# Nanobody substitutions at the FagA interface

The target was the FagA protein from Aquabacterium.

Target sequence: MERWDFLAMRVRCALYPDDPRVIDQLFTMGGWLHDSGDACAWDVAHRTANVLMDTAEDTALPWQWRCQCLDQVARPLGVMQHIGRMSDAPPHMSSEYRRITQALVQRLSALEIHRESW

Starting nanobody, numbered sequentially along the chain: EVQLVESGGGLVQPGGSLRLSCAASDYTLSTLNVGWYRQAPGKGREFVAAIRWDGDTNYADSVKGRFTISRDNSKNTVYLQMNSLRAEDTAVYYCAAKDPDDWFWKYWGQGTQVTVSS

Modelled complex:
Amino acid sequence: MERWDFLAMRVRCALYPDDPRVIDQLFTMGGWLHDSGDACAWDVAHRTANVLMDTAEDTALPWQWRCQCLDQVARPLGVMQHIGRMSDAPPHMSSEYRRITQALVQRLSALEIHRESW
Amino acid sequence: EVQLVESGGGLVQPGGSLRLSCAASDYTLSTLNVGWYRQAPGKGREFVAAIRWDGDTNYADSVKGRFTISRDNSKNTVYLQMNSLRAEDTAVYYCAAKDPDDWFWKYWGQGTQVTVSS
């Protein structure tokens, strides 16, 4: 988890705005935390999506970095959507997962529309 | 299609050792995350150990200090060295593999039986 938090800070603060590999490393580290049983897949994917969305919305950061983060939001959202559709999740958890996921999908769609007017 | 074949299972006395192998033909394991799971009769599948494409490892608490996962890229094989075996380690052991950017295990072997009995 601490390695993930370090990568998240590098993305969120645009510490290396010319090297998009850290965005990929953030996503793949989330999968590894799940593989090794260290973190719930939905929770890590949700946090990853929020880091990318918050970064894309931060107008103080370089425009190109914001666009690269926005381009990658679909990856953690896809994990969240997959988990929300799994039949073996508790029913109240599945409903809450889908509600939060849908809110992020709407937020992403709004950002993509604004990007086209940029 | 990636096909994984486990081998090395058998009957062993408590305190004994076994080494399981997971091999793939026609595909390279060196770029994949590889994990071991086990399933005892009447129980769900349980995480045992995983090795990341870059060599990082993680273990279930129940096997830490007793089991070691390793990778031999020259033989395209992942090993699980199991020492100080206990009756509760009795299970079918499954190898699994996936690309590091996938969050869900994609390829599974058919399993190898490990029985720890006096």
């Amino acid at each position: 988890m601490e390695r993930w938090d370090f990568l998240a800070m590098r993305v969120r603060c645009a510490l290396y705005p010319d090297d998009p590999r850290v965005i990929d490393q953030l996503f793949t580290m989330g999968g590894w935390l799940h593989d090794s049983g260290d973190a719930c897949a939905w929770d890590v994917a949700h946090r990853t999506a929020n880091v990318l969305m918050d970064t894309a919305e931060d107008t103080a950061l370089p425009w190109q970095w914001r666009c690269q983060c926005l381009d990658q939001v679909a990856r953690p959202l896809g994990v969240m959507q997959h988990i929300g559709r799994m039949s073996d999740a508790p029913p109240h958890m599945s409903s809450e997962y889908r509600r939060i996921t849908q809110a992020l999908v709407q937020r992403l769609s709004a950002l993509e529309i604004h990007r086209e007017s940029w | 299609e990636v096909q994984l074949v486990e081998s090395g299972g058998g009957l062993v006395q408590p305190g004994g050792s076994l080494r399981l192998s997971c091999a793939a033909s026609d595909y390279t394991l060196s770029t994949l995350n590889v994990g071991w799971y086990r399933q005892a009769p009447g129980k769900g599948r349980e995480f045992v150990a995983a090795i990341r494409w870059d060599g990082d490892t993680n273990y279930a608490d129940s096997v830490k200090g007793r089991f070691t996962i390793s990778r031999d890229n020259s033989k395209n094989t992942v090993y699980l060295q199991m020492n100080s075996l206990r009756a509760e380690d009795t299970a079918v052991y499954y190898c699994a593999a996936k690309d590091p950017d996938d969050w869900f295990w994609k390829y599974w072997g058919q399993g190898t039986q490990v029985t720890v009995s006096s």

None of these binders was made or assayed, and all structures and binding effects are computed predictions.

## CDR2 and the base of CDR3

Following Arg52Glu in the binder's CDR2, FagA was predicted to be bound better than by the starting design. Arg52 had packed against target Trp32 but lay near the like-charged target Arg3. Glu52 kept the packing and added a hydrogen bond to Trp32, so relieved repulsion and better polar pairing may both have helped.

Elsewhere, binder Tyr37 gained a hydrogen bond to the backbone of target Asp35, while binder Asn58 and Phe104 settled against target Trp32 and His34, respectively. Binder Asn33, Ala50 and Asp56 lost their respective contacts with target Asp35, Trp32 and Arg3. This design became the baseline.

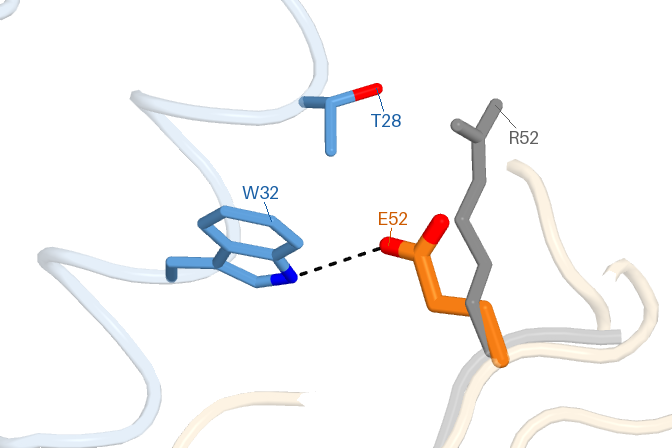
Arg52Glu beside target Thr28 and Trp32, with the old side chain in gray, the new one in orange and target residues in blue. Only one of the repeated predictions is pictured each time, with dashes for its possible hydrogen bonds; the text counts only contacts that most of the models share.

With Asn58Thr in CDR2 and Lys98Arg in CDR3, the predicted interaction suffered severely. Asn58 had rested on target Trp32, and Lys98 had formed a salt bridge with target Asp35. The variant had no reliable pose, leaving the two effects inseparable, and neither substitution was kept.

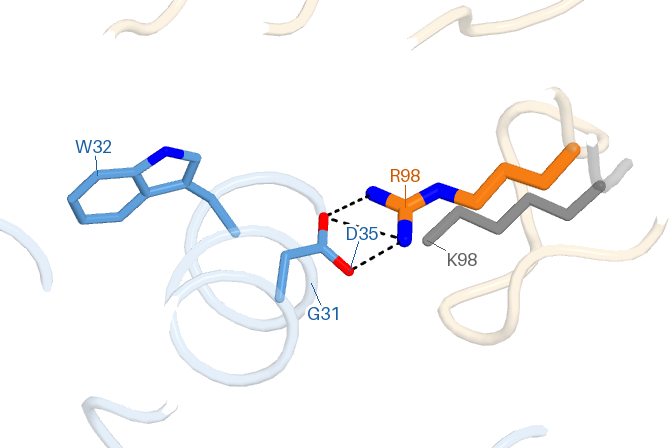
Lys98Arg with target Gly31, Trp32 and Asp35.

The computed affinity conferred by Asp56Phe trailed far behind that of the baseline. Asp56, in CDR2, had packed against target Trp32. Although phenylalanine can stack on tryptophan, no dependable complex emerged, suggesting that the site suited a small, polar side chain better.

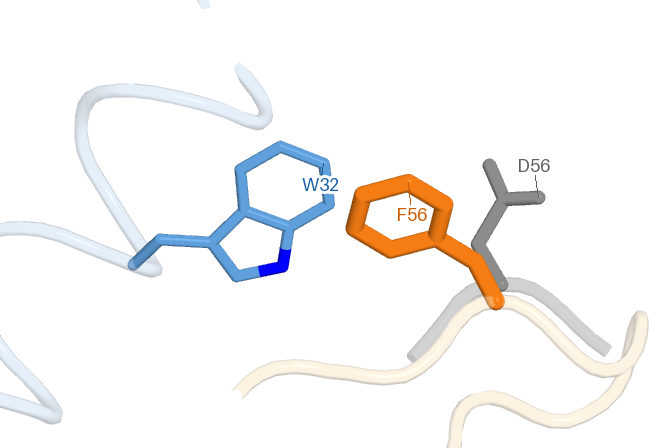
Asp56Phe next to target Trp32.

## CDR3 and the surrounding loops

The modelled outcome of Asp56Asn with Phe104Thr was a large loss. Besides the contact between Asp56 and target Trp32, the baseline had Phe104 of CDR3 lying against target His34, Ala41, Val79, His82, Ile83 and Met86. Threonine was probably too small to cover this largely hydrophobic patch, but the pose was uncertain and the lost charge at position 56 may also have mattered.

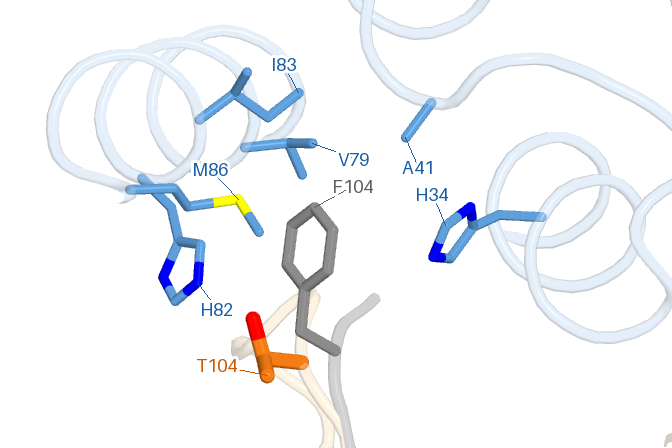
Phe104Thr overlaid on the earlier pose, with target residues including His34, Val79, His82 and Ile83.

The Lys98Tyr and Phe104Tyr variant was predicted to engage FagA far less strongly than the baseline did, and could not be placed reliably. Tyr98 lacked the charge for a salt bridge with target Asp35, while Tyr104 added a hydroxyl to a ring that had faced mostly nonpolar neighbors. Either could have been responsible.

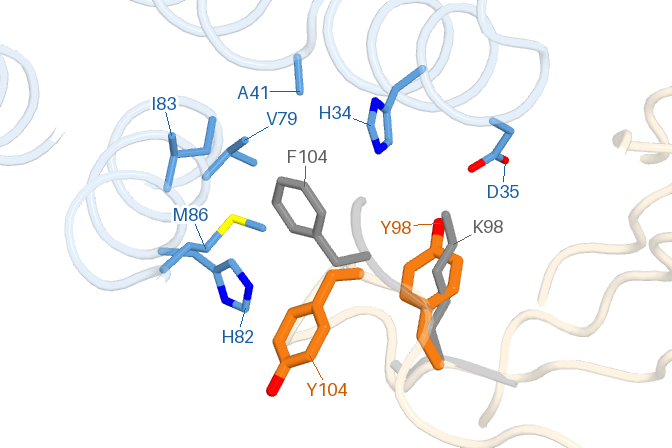
Lys98Tyr and Phe104Tyr overlaid on the earlier pose, with target residues including Asp35, Val79 and His82.

For Asn33Ser in CDR1 with Asp54Arg in CDR2, predicted affinity improved. Position 33 made no stable target contact before or after. Asp54 had made none either, whereas Arg54 formed a salt bridge with target Asp24, and binder Glu52 gained packing on target Thr28. The new charge pair was a plausible contributor, although its effect was not isolated. Both substitutions entered the baseline.

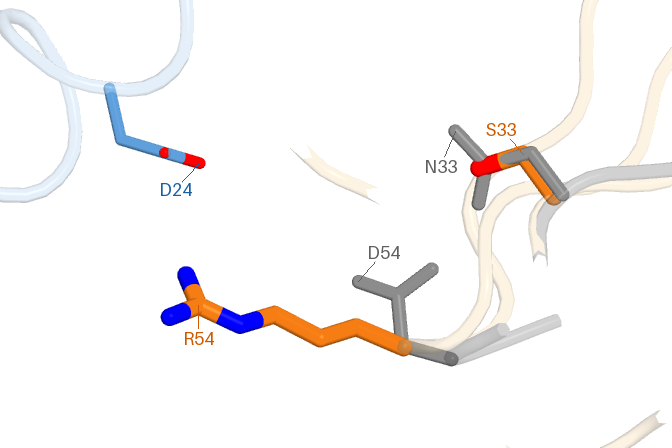
Asn33Ser and Asp54Arg, shown with target Asp24.

Following Phe104Gln, FagA was expected to be bound far worse than by the baseline. Of the patch that phenylalanine had covered, glutamine touched only target His82. Binder Trp103 picked up target His34, but this apparently could not compensate for replacing a broad hydrophobic ring with a flexible, polar side chain.

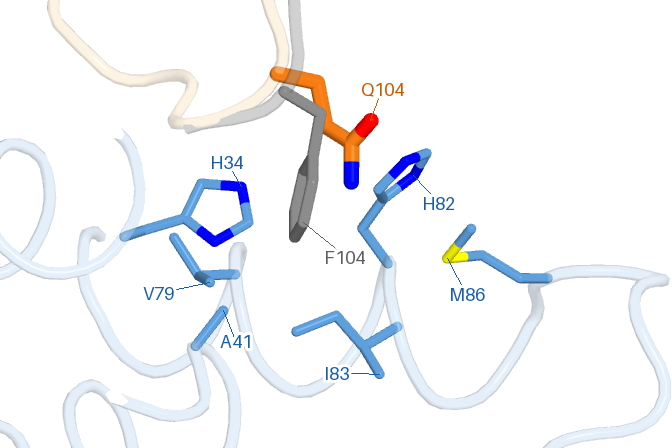
Phe104Gln with target His34, Ala41, Val79, His82, Ile83 and Met86.

With Asn58Tyr, the modelled interaction suffered greatly. Tyr58 still packed on target Trp32, which binder framework residue Phe47 now also reached. However, binder Glu52 lost its packing on target Thr28, and binder Asp56 lost Trp32. The larger ring may have disturbed the seating of CDR2.

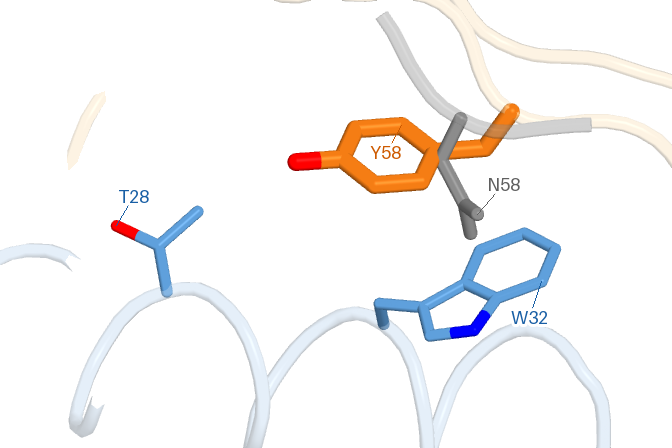
Asn58Tyr near target Thr28 and Trp32.

The predicted affinity conferred by Arg54Ala with Phe104Leu fell far short of the baseline's. Ala54 gave up the salt bridge to target Asp24. Leu104 retained target His34, His82 and Met86 but not Ala41, Val79 or Ile83, and binder Asp102 gained a hydrogen bond to His82. The reduced packing suggested that leucine covered the patch incompletely, though the lost salt bridge confounded the comparison.

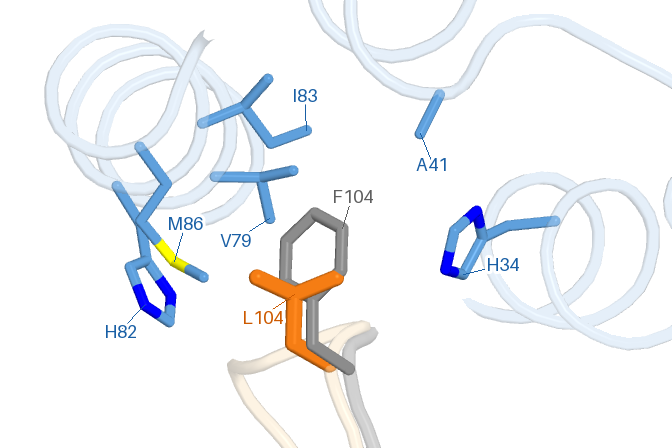
Phe104Leu with target His34, Ala41, Val79, His82, Ile83 and Met86.

The computed outcome of Phe104Pro was a heavy loss, with no trustworthy pose. Proline removed the aromatic surface that had reached target Val79, Ile83 and their neighbors, and its constrained backbone may also have distorted CDR3.

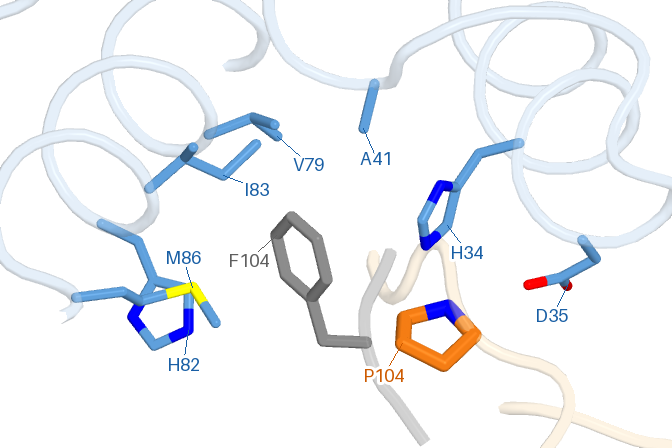
Phe104Pro with target residues including His34, Asp35, Val79 and His82.

## Positions facing Trp32, Asp35 and Phe27

The Asn58Met variant engaged FagA far less strongly than the baseline in the prediction. Methionine, like asparagine, packed on target Trp32, but binder Glu52 lost its hydrogen bond to that residue. As with tyrosine, a larger side chain here appeared to unsettle neighboring contacts.

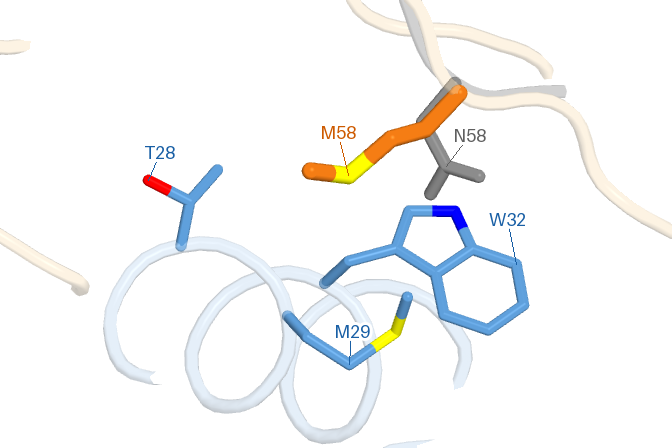
Asn58Met with target Thr28, Met29 and Trp32.

For Thr57Val in CDR2 with Lys98Arg, predicted affinity improved, and both were carried into the baseline. Position 57 only grazed target Trp32 in either form, and Arg98 preserved the salt bridge to target Asp35. New hydrogen bonds joined the backbone of binder Pro100 to target Arg75, and binder Asp102 to target His82, while the bridge from binder Arg54 to target Asp24 disappeared.

A better-seated CDR3 may have explained the gain, but neither substitution could be credited alone. Since arginine was tolerated here, the earlier loss with Asn58Thr and Lys98Arg more likely arose from Thr58, although the backgrounds differed.

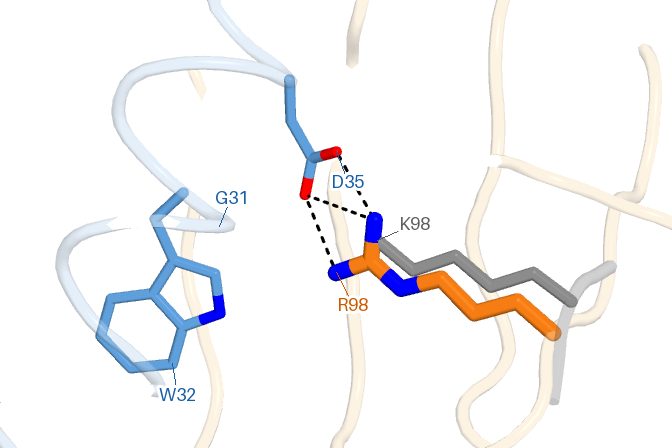
Lys98Arg with target Gly31, Trp32 and Asp35.

Following Trp103Phe in CDR3, FagA was predicted to be bound much worse than by the baseline. Trp103 had packed against target Phe27, Gly30, Gly31, Ala41, Val44, Ala45 and Val79. Glycines and alanines leave room for a large ring system, which phenylalanine probably underfilled, though the variant gave no reliable pose to confirm this.

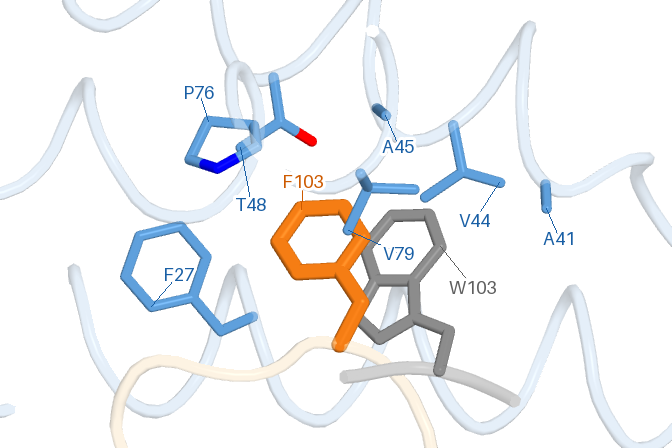
Trp103Phe with target residues including Phe27, Ala41, Val44, Ala45 and Val79.

With Asn58Ser, the predicted interaction suffered, though less than with tyrosine or methionine. Serine still packed on target Trp32, and the contacts did not explain the decline. Asparagine's particular size and amide group may simply have fitted best.

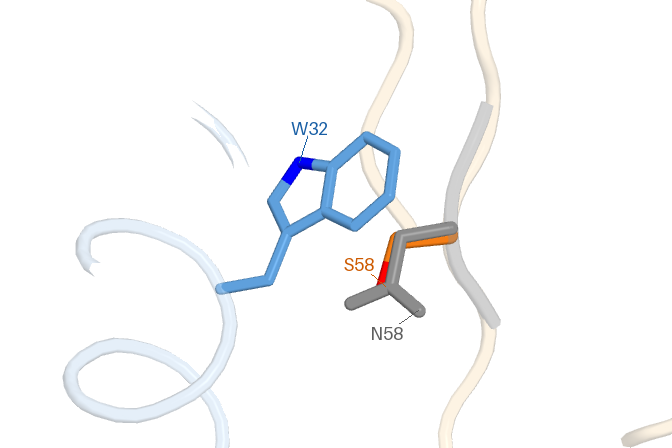
Asn58Ser beside target Trp32.

The modelled affinity conferred by Glu52Leu with Asn58Met trailed the baseline's by a wide margin. Leu52 kept the packing on target Thr28 and Trp32 but could not hydrogen-bond to Trp32, on which Met58 also packed. Binder Arg54 regained its bridge to target Asp24 but approached the like-charged target Arg75. That arginine gained packing from binder Asp101 and lost its bond to binder Pro100. Because Met58 had already been costly alone, the effect of Leu52 remained unclear.

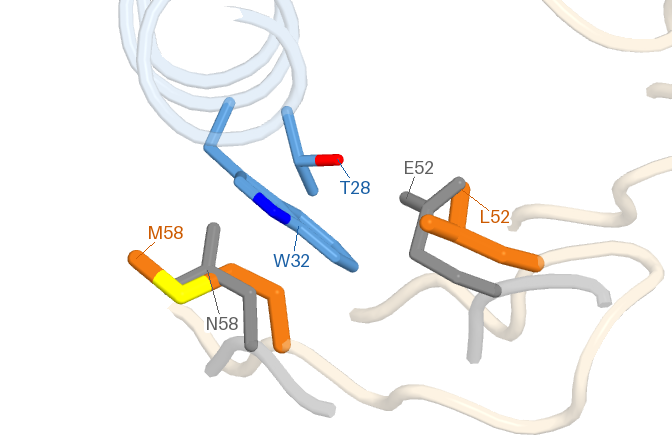
Glu52Leu and Asn58Met with target Thr28 and Trp32.

## CDR3 near Asp35 and Arg75

The predicted outcome of Arg98Gln was a large loss, and the binder's placement became uncertain. Glutamine can donate hydrogen bonds, but it lacks the charge that had paired Arg98 with target Asp35.

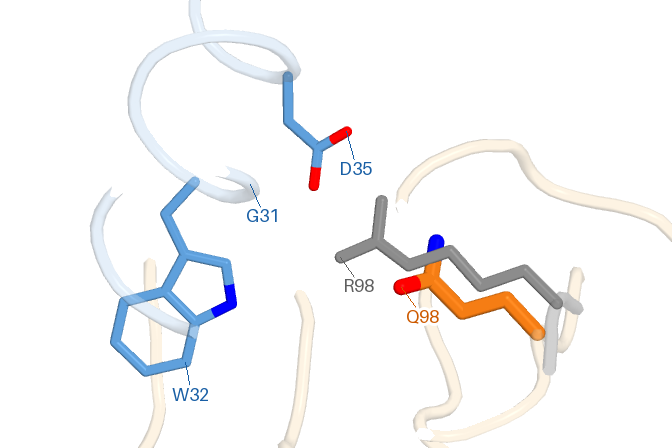
Arg98Gln with target Gly31, Trp32 and Asp35.

The Arg98Leu variant was computed to engage FagA far less strongly than the baseline did, again without a dependable pose. Leucine offered target Asp35 neither a charge nor a side-chain hydrogen bond. Together with glutamine, it pointed to a need for positive charge at this position.

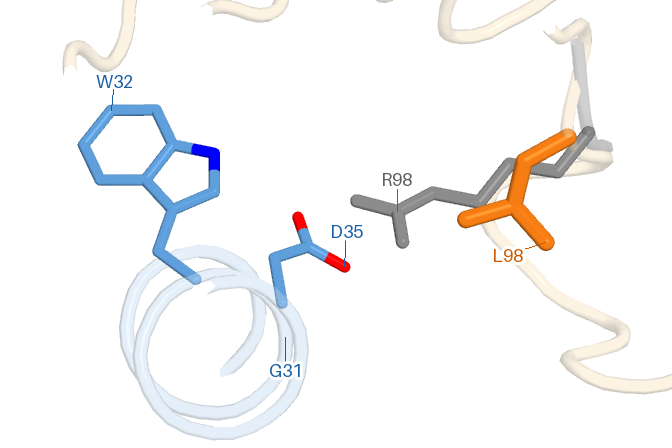
Arg98Leu overlaid on the earlier pose, with target Gly31, Trp32 and Asp35.

For Pro100Tyr, predicted affinity was essentially unaltered. Packing of tyrosine against target Arg75 replaced the backbone hydrogen bond to that residue. Binder Trp105 lost its hydrogen bond to target Asp35, and binder Glu52 came close to the same negative charge. These changes may have offset one another, and the baseline retained proline.

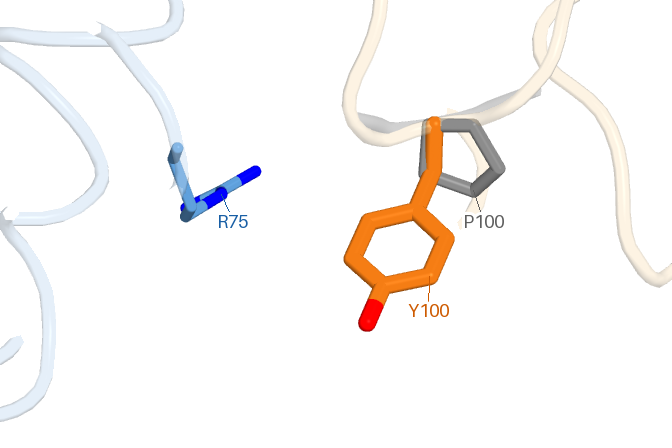
Pro100Tyr beside target Arg75.

Following Arg98Lys with Trp103Phe, FagA was expected to be bound far worse than by the baseline, and no reliable pose emerged. Lysine had bridged to target Asp35 in earlier designs, whereas Phe103 alone had caused a large predicted loss. Removal of the tryptophan's broad packing was therefore the likelier cause.

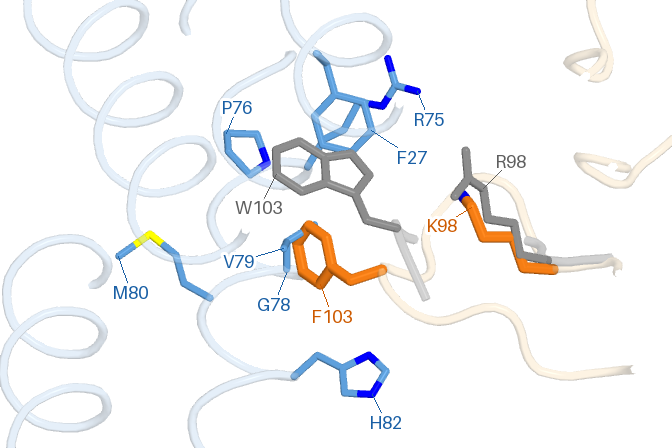
Arg98Lys and Trp103Phe overlaid on the earlier pose, with target residues including Phe27, Arg75, Val79 and His82.

## The resulting interface

The best design carried Asn33Ser, Arg52Glu, Asp54Arg, Thr57Val and Lys98Arg. It was predicted to bind far better than the starting nanobody, with a confidently modelled interface.

Best design: EVQLVESGGGLVQPGGSLRLSCAASDYTLSTLSVGWYRQAPGKGREFVAAIEWRGDVNYADSVKGRFTISRDNSKNTVYLQMNSLRAEDTAVYYCAARDPDDWFWKYWGQGTQVTVSS

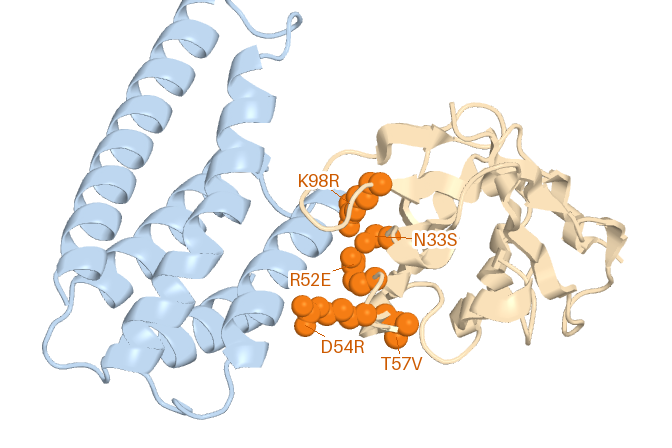
The whole final complex, with FagA in pale blue, the binder in pale orange and side chains that differ from the start as orange spheres.

The predictions favored large aromatic side chains in CDR3: Trp103 against the target surface around Phe27, Gly30, Gly31 and Val44, and Phe104 against His34, Val79, His82, Ile83 and Met86. They also favored arginine or lysine at binder position 98, opposite target Asp35, which binder Phe47 and Trp105 also contacted. Binder Asp101 and Asp102 added polar links to target Arg75 and His82, respectively, and position 100 accepted proline or tyrosine.

Around target Trp32, the predictions favored the binder's polar Glu52, Asp56 and Asn58. They argued against arginine at 52, phenylalanine at 56, either larger or smaller replacements for Asn58, a neutral residue at 98, and any shrinking of the aromatic side chains at 103 and 104.